User: The target is a LytTR family transcriptional regulator from Absicoccus porci, possibly just one domain: MKVVYEQVHEMEEESAYIRAVEKTSTIQSAIDLLKSGDGVIWCRHQNKIIRIPMHQIYYVESVDKHTYVYLMNTWYETKHRLYELENVLDPLFARCSKAMIINLRKVKQVQYEMGGRMRAELFNGEEVIISRSYVKEIKRRLDL

The starting minibinder is: NDDEEGELTPEQEALKREGRAIIQAALQSGEMTPEEVIALINRIDRSLRRILRVAYTEAIAAQ

This is the structural model for those sequences.
């Protein structure tokens, strides 16, 4: 495939245009990467408000009425509620319980468990539970 | 598990409160850096880790 890069002015809208005989899995992966971009979630750290890139997020969890964004080794609080984040996070984030949103890109493997749940191991070694009522949608998203 | 908005049990709330106080004291005294606390929490059993991460976040917010 021939690829051309062209720098545009800072005020212009950025875009990508892909022409192919068919949309292979490789092309779909490239599209998903380009769409995942530099979306951010604003979080708190001490007395600072910091910009967290969505691609660094492993999962988001609501605990005791606070919302936490978890990265590879650390976490930050955000003022956003889970339902607000569902509207802002890109399509590869999925609700996996009443209290958690998972970044499907970070799922290394899944294991079915008793009671209709799934256990997901993430690339940072953490394990999270996909509650029974969310398993069907997650399976669909992971093409299982 | 049907956790409604991630509510804590009384035992988890007590652990969070105790952990927050310990972490806050260690940070204020300079005995541990935030990075050292994070590394310690990440090595702890998963069942305690979740609660202590919340405790850390509350402790660091008080700095």
């Amino acid at each position: 495939m021939k690829v051309v890069y062209e720098q545009v002015h800072e005020m212009e809208e950025e875009s990508a245009y892909i022409r192919a005989v068919e949309k292979t899995s490789t092309i779909q992966s490239a599209i998903d990467l380009l769409k995942s971009g530099d979306g951010v979630i604003w979080c708190r750290h001490q007395n600072k408000i910091i910009r967290i890139p969505m691609h660094q997020i492993y999962y988001v969890e609501s605990v005791d009425k606070h919302t936490y964004v978890y990265l590879m080794n650390t976490w930050y609080e955000t003022k956003h509620r889970l339902y607000e984040l569902e509207n802002v996070l890109d399509p590869l984030f999925a609700r996996c319980s009443k209290a958690m949103i998972i970044n499907l890109r970070k799922v290394k493997q899944v294991q079915y468990e008793m009671g209709g749940r799934m256990r997901a191991e993430l690339f940072n070694g953490e394990e999270v539970i996909i509650s029974r009522s969310y398993v069907k949608e997650i399976k669909r998203r992971l093409d299982l | 598990n049907d956790d409604e908005e991630g509510e804590l049990t009384p035992e988890q709330e007590a652990l969070k409160r105790e952990g927050r106080a310990i972490i806050q004291a260690a940070l204020q005294s300079g005995e541990m850096t935030p990075e050292e606390v994070i590394a310690l929490i990440n090595r702890i059993d998963r069942s305690l880790r979740r609660i202590l991460r919340v405790a850390y976040t509350e402790a660091i917010a008080a700095q």

What is the site like?

Reply: It is mostly strands, presenting the target's Tyr59, Val63, Tyr68, Tyr70 and Trp75 near acidic Glu61, Asp64 and Glu126. The binder meets it mainly through helix 3. Every structure and binding effect here comes from computation, not experiment.

User: In the first round, does E4A gain or lose affinity against the starting baseline?

Reply: Neither; predicted affinity is about the same, so the baseline stays. The binder's loop residue Glu4 only grazes the target's Lys98, and alanine makes no lasting contact, so there is probably little to lose.

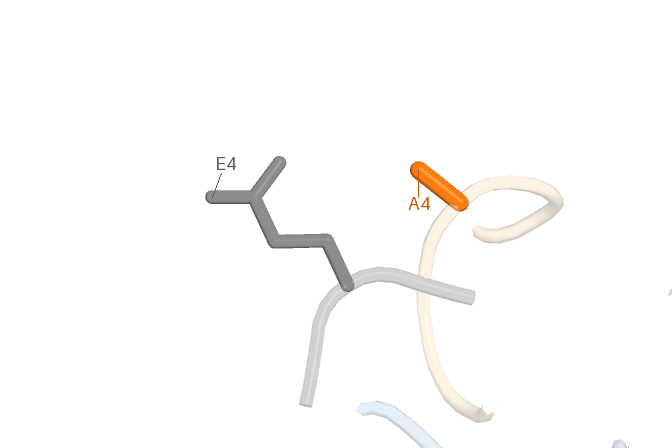
E4A, with the old binder overlaid on the new pose and no target residue near enough to draw; close-ups show old side chains gray, new ones orange and target residues blue. Only one of the repeated predictions is pictured each time, with dashes for its possible hydrogen bonds; the text follows the consensus of the predictions, so the two can differ.

User: Does the G6K, Y56F, T57F variant retain less affinity than the baseline?

Reply: Yes, it is predicted to retain less, and cannot be placed reliably. In the baseline, loop residue Gly6 forms a backbone hydrogen bond with the target's Asp64. On helix 3, Tyr56 and Thr57 touch the target's Trp75 and Tyr68 respectively, and Thr57 hydrogen-bonds to Trp75. Any of these could be disturbed.

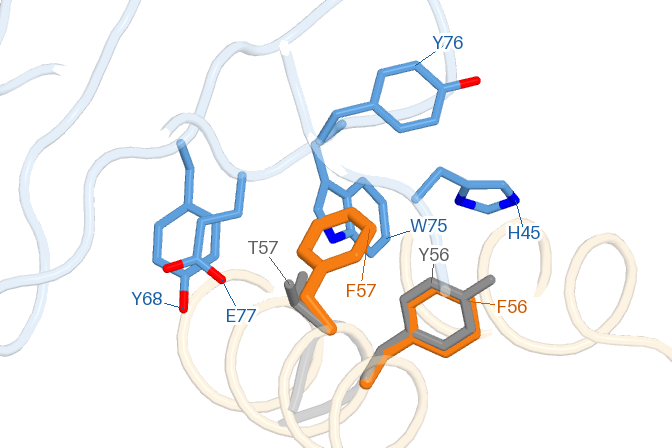
T57F and Y56F overlaid on the earlier pose, beside target Tyr68 and Trp75.

User: I'm tempted to drop R46K. Would I miss a better binder?

Reply: No, it is expected to bind about the same. Arg46, on helix 3, just brushes the target's Glu127. Lysine forms a salt bridge there but also approaches the target's positive Arg119, so attraction and repulsion may cancel.

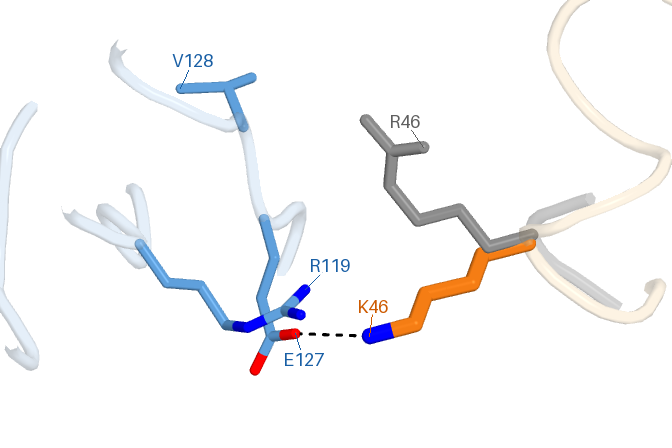
R46K with target Arg119 and Glu127.

User: Do L8G, I38L and I60L together gain or lose affinity?

Reply: They lose predicted affinity, and the binding geometry becomes uncertain. The binder's Leu8 (loop), Ile38 (helix 2) and Ile60 (helix 3) originally rest against the target's Asp64, Trp75 and Gln46, respectively. Glycine removes a side chain and the leucines reshape two others, but their effects cannot be separated.

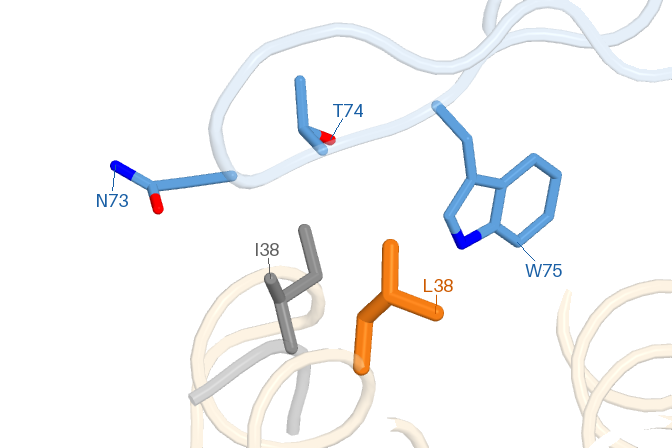
I38L near target Asn73, Thr74 and Trp75.

User: Does E13A, V54A, Y56H retain less affinity?

Reply: Yes, it is modelled as weaker, with no dependable pose. Removing Glu13 from helix 1 should ease repulsion with the target's Asp64. However, alanine shrinks the binder's Val54, which covers the target's Val63 and Tyr68, and histidine offers Trp75 a smaller ring. Lost nonpolar contact may outweigh the relief.

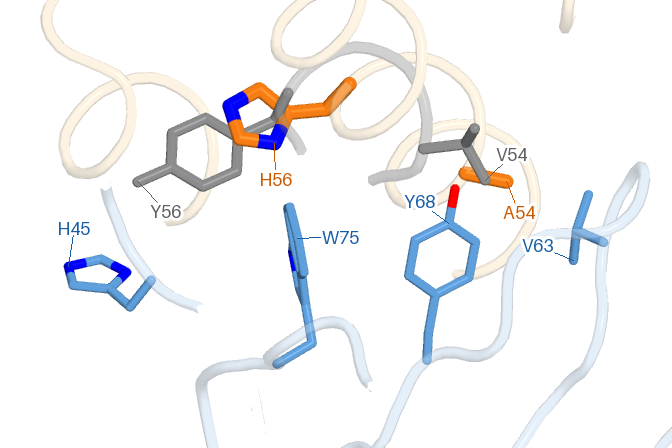
V54A and Y56H with target Val63, Tyr68 and Trp75.

User: Would skipping G6Y, R50N, T57W cost me a better binder?

Reply: No, predicted binding declines, and the placement is unreliable. Asparagine cannot keep the salt bridge from Arg50, on helix 3, to the target's Glu61. Large rings at binder positions 6 and 57 might also crowd the contacts with target Asp64 and Tyr68.

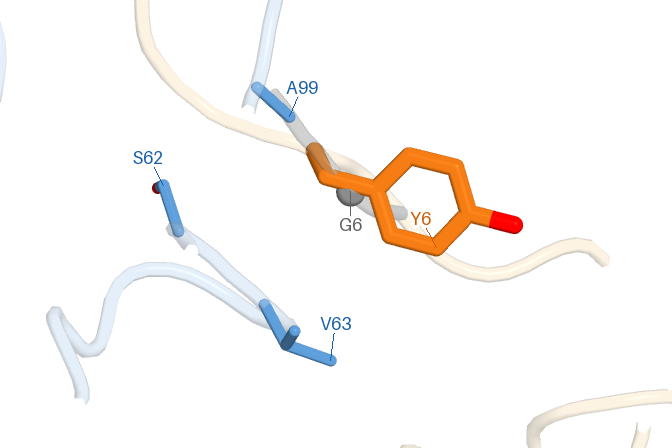
G6Y near target Ser62, Val63 and Ala99.

User: Does E13D, K16R, Y56N gain or lose affinity?

Reply: It loses affinity in the prediction, again without a trustworthy pose. Both helix 1 replacements keep their charges near the target's Asp64, which forms a salt bridge with the binder's Lys16. Losing the Tyr56 ring against target Trp75 is a plausible cause, though untested alone. The starting design remains the baseline.

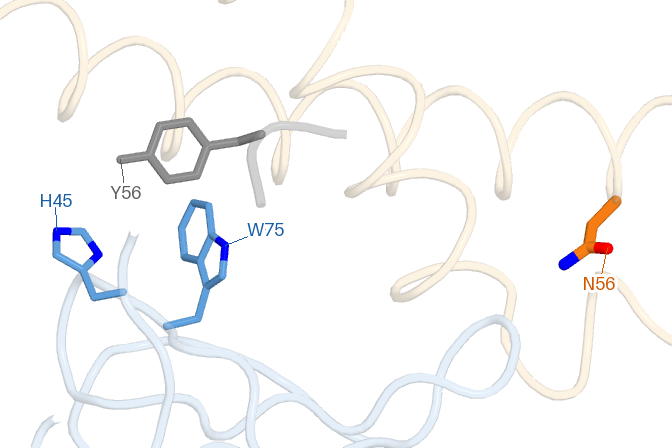
Y56N overlaid on the earlier pose, beside target His45 and Trp75.

User: Does R53M retain less affinity?

Reply: No, it is predicted to hold far more, and becomes the baseline. Arg53, on helix 3, lies against the target's Tyr70 and Trp75, hydrogen-bonds to Tyr59 and forms a salt bridge with Glu126. Methionine gives up those two polar links but nestles among Tyr68, Tyr70 and Trp75, and its backbone hydrogen bond is to Tyr68 instead of Trp75.

This aromatic patch seems to suit a flexible nonpolar chain better than a charged one, which is costly to pull out of water. Other contacts rearrange too: the binder's Arg46 now pairs with target Glu61, and its Asn42 hydrogen-bonds to Trp75.

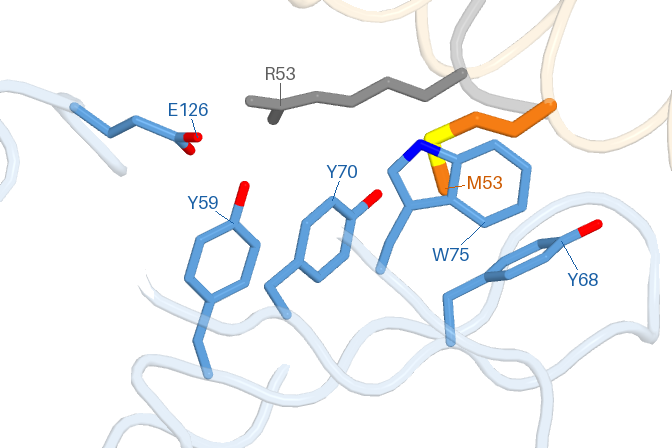
R53M with target Tyr59, Tyr68, Tyr70, Trp75 and Glu126.

User: If I drop E5N, E35D, I44Q, do I miss a better binder?

Reply: Yes, keep it; predicted binding improves, making this the baseline. In the binder's opening loop, Asn5 keeps Glu5's contact with target Lys98 but loses the salt bridge to Arg95. Asp35, on helix 2, preserves a hydrogen bond to target Gln46, and loop position 44 has no stable contact either way. The gain may be indirect, as binder Ile41, Arg49 and Thr57 now touch target Trp75, Tyr70 and His66, respectively. No single replacement can take the credit.

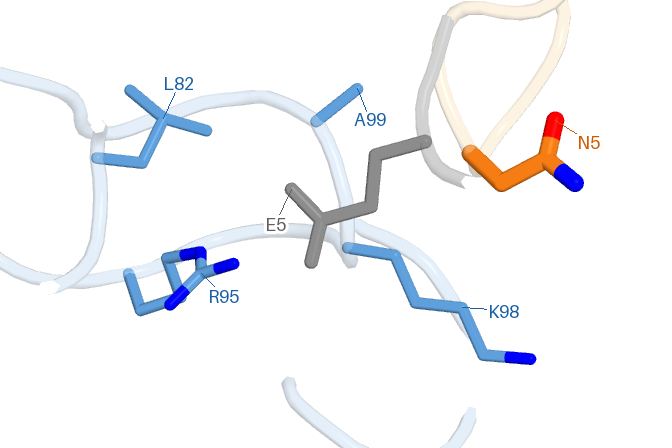
E5N with target Arg95, Lys98 and Ala99.

User: Does E13D, D35E, R46Q gain or lose affinity?

Reply: Neither; computed affinity is roughly conserved, and the baseline stays. Binder position 13 remains near the target's like-charged Asp64, and position 35 still bonds to its Gln46. The binder's new Gln46 trades the Glu61 salt bridge for contact with target Glu126 and a hydrogen bond to the Glu127 backbone. That, with new backbone bonds from the opening loop, may compensate.

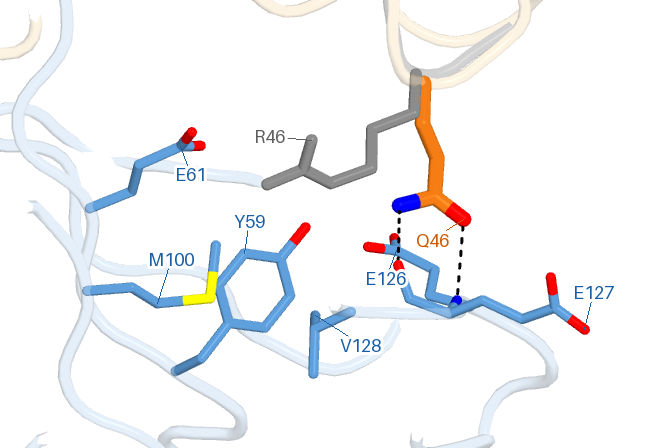
R46Q with target Glu61, Glu126 and Glu127.

User: Does I38S, M53R, E58R retain less affinity?

Reply: Yes, far less is predicted. Binder Ser38 still touches target Trp75, Arg53 recovers its Glu126 salt bridge, and Arg58, on helix 3, swaps repulsion from Asp64 for pairing with Glu77. Yet the pose shifts, and helix 2 loses hydrogen bonds to target Gln46 and Trp75. Given the earlier R53M result, losing methionine is the likeliest cause.

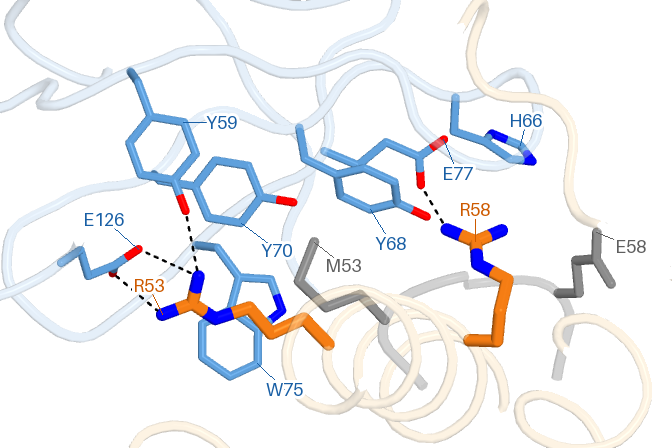
M53R and E58R with target Tyr68, Tyr70, Trp75, Glu77 and Glu126.

User: Would discarding I38M, R46H, E58F mean missing a better binder?

Reply: No, drop it; modelled binding declines. Binder Met38 reaches target His45 as well as Trp75. His46 replaces the salt bridge to target Glu61 with a hydrogen bond and touches Tyr70. Phe58 removes a repulsion but only skims target His66, which loses contact with binder Thr57. These mixed changes don't identify a cause.

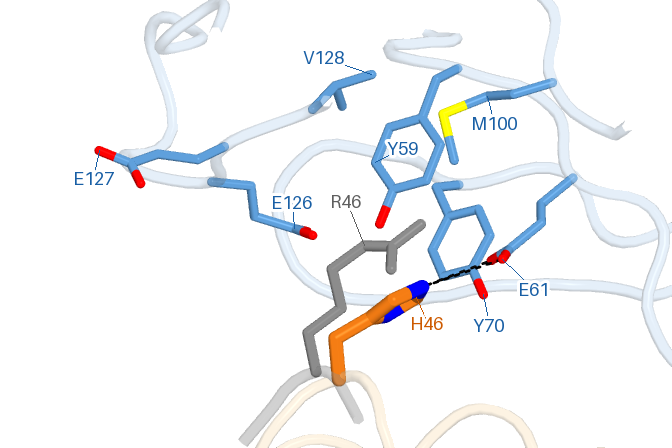
R46H with target Tyr59, Glu61 and Tyr70.

User: Does T57N alone gain or lose affinity?

Reply: It loses predicted affinity. Binder Thr57 sits against the target's His66 and hydrogen-bonds to Tyr68. Asparagine keeps that bond, leans on Tyr68 and adds a bond to Glu77, but leaves His66. Threonine's compact, partly nonpolar shape may matter more than an extra hydrogen bond.

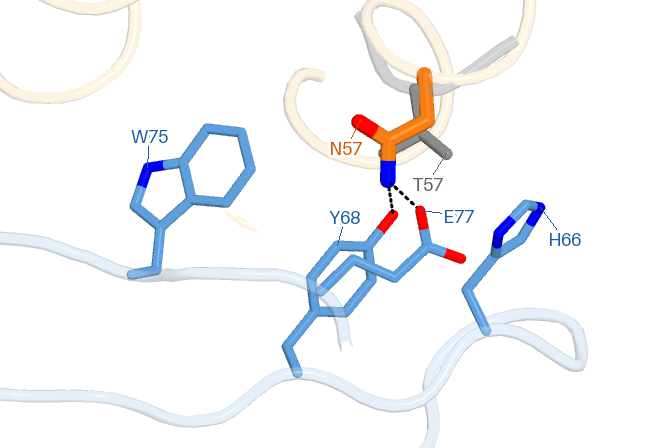
T57N with target His66, Tyr68 and Glu77.

User: Does D2N, D3E, G19A retain less affinity?

Reply: No, it is expected to hold more, and becomes the baseline. Binder positions 2 and 19 make no lasting target contact before or after. Loop position 3 goes from grazing target Ala99 to sitting near like-charged Glu61. Meanwhile, binder Glu4 gains a salt bridge to target Arg117 and contact with Ile129. A better-seated loop could explain the gain, as could alanine stabilizing helix 1.

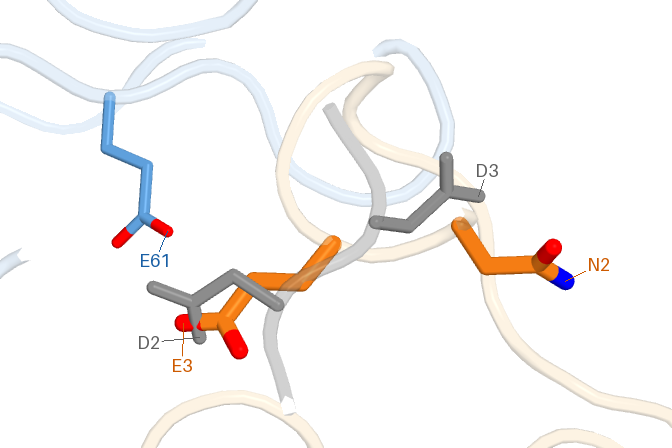
D3E and D2N with target Glu61.

User: Would I miss a better binder by dropping N5D, M53P, V54P?

Reply: No, predicted binding falls sharply, and no credible pose emerges. Binder Asn5 only brushes target Lys98 and Ala99, but Met53 and Val54 cover the central patch around Tyr68. Proline lacks the backbone hydrogen a helix needs, so two in a row probably distort helix 3.

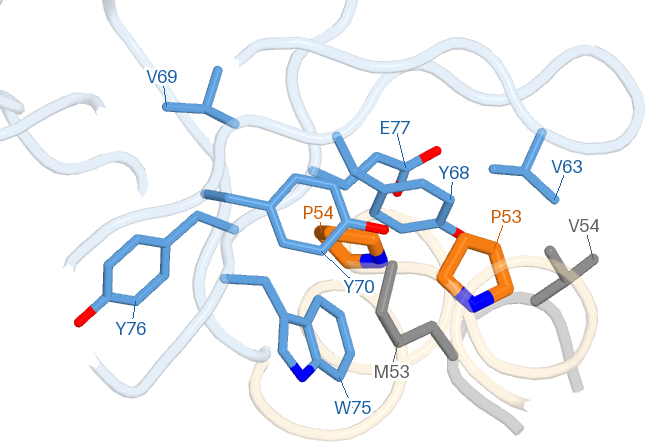
V54P and M53P overlaid on the earlier pose, beside target Val63, Tyr68, Tyr70 and Trp75.

User: Does I41L, R49H, R50M gain or lose affinity?

Reply: It loses a great deal of predicted affinity. Leu41, on helix 2, keeps contact with target Trp75. On helix 3, His49 touches Trp75 but gives up arginine's links to target Tyr59, Tyr70 and Glu126, while Met50 keeps Val63 and loses the Glu61 salt bridge. Binder Glu4 also parts from target Arg117. Removing two positive charges from beside an acidic surface probably hurts, though neither is tested alone.

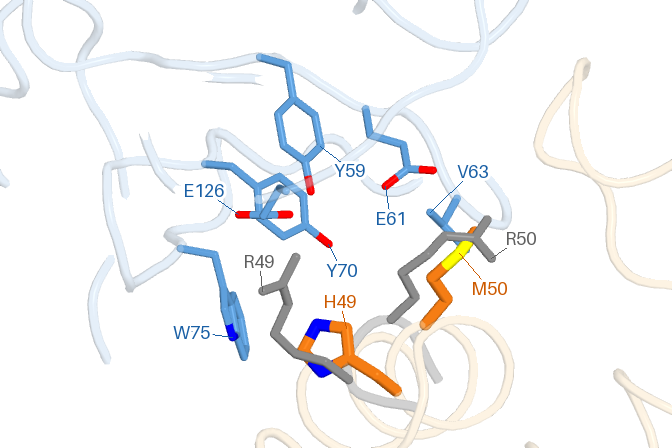
R49H and R50M with target Tyr59, Glu61, Val63, Trp75 and Glu126.

User: Does L8F, P34E, N42Q retain less affinity?

Reply: Yes, it is computed to retain less. Binder Phe8 touches target Val63 as well as Asp64, and Glu34, on helix 2, stays against target Gln46. The longer Gln42 keeps the hydrogen bond to Trp75 but exchanges Thr74 for the Asn73 backbone. Binder Arg49 loses contact with target Tyr70, yet the contacts offer no clear explanation.

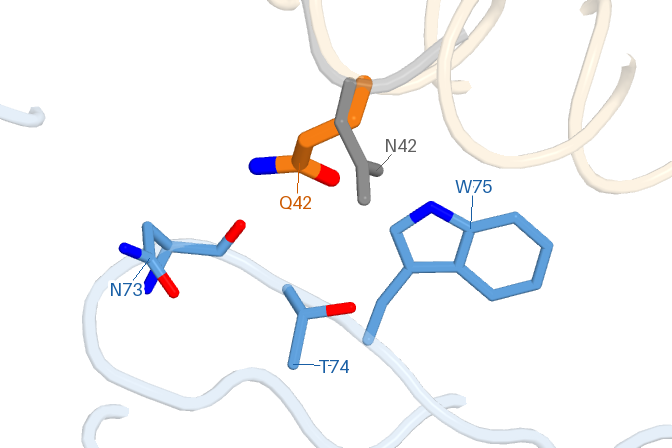
N42Q with target Asn73, Thr74 and Trp75.

User: Which design is best overall, and what does this target want?

Reply: The best carries D2N, D3E, E5N, G19A, E35D, I44Q and R53M, and is predicted to bind far better than the start, with a confidently modelled interface: NNEENGELTPEQEALKREARAIIQAALQSGEMTPDEVIALINRQDRSLRRILMVAYTEAIAAQ

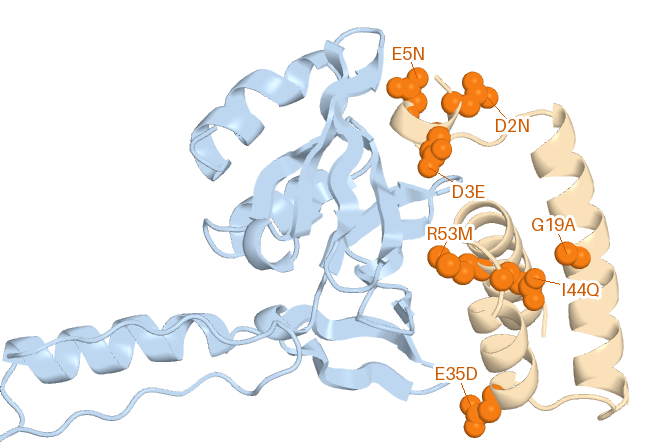
The final complex, with the target pale blue, the binder pale orange and side chains that differ from the start as orange spheres.

The predictions favor an intact helix 3 with a nonpolar center and charged edges. The clearest preferences, from single replacements, are methionine over arginine at binder position 53, among target Tyr68, Tyr70 and Trp75, and threonine over asparagine at 57, beside His66.

Grouped replacements suggest keeping binder Val54 against target Val63 and Tyr68, Tyr56 against Trp75, and positive Arg49 and Arg50 opposite Glu126 and Glu61. Binder position 46 appears more tolerant. Helix 2 adds nonpolar Ile41 and polar Asn42 at target Trp75, while the opening loop contributes through acidic Glu4 at Arg117 and Gly6 at Asp64.

The predictions argue against prolines in helix 3, arginine in the aromatic patch and, less certainly, bulky rings at positions 6 and 57. They also show that an added salt bridge or hydrogen bond need not improve modelled binding.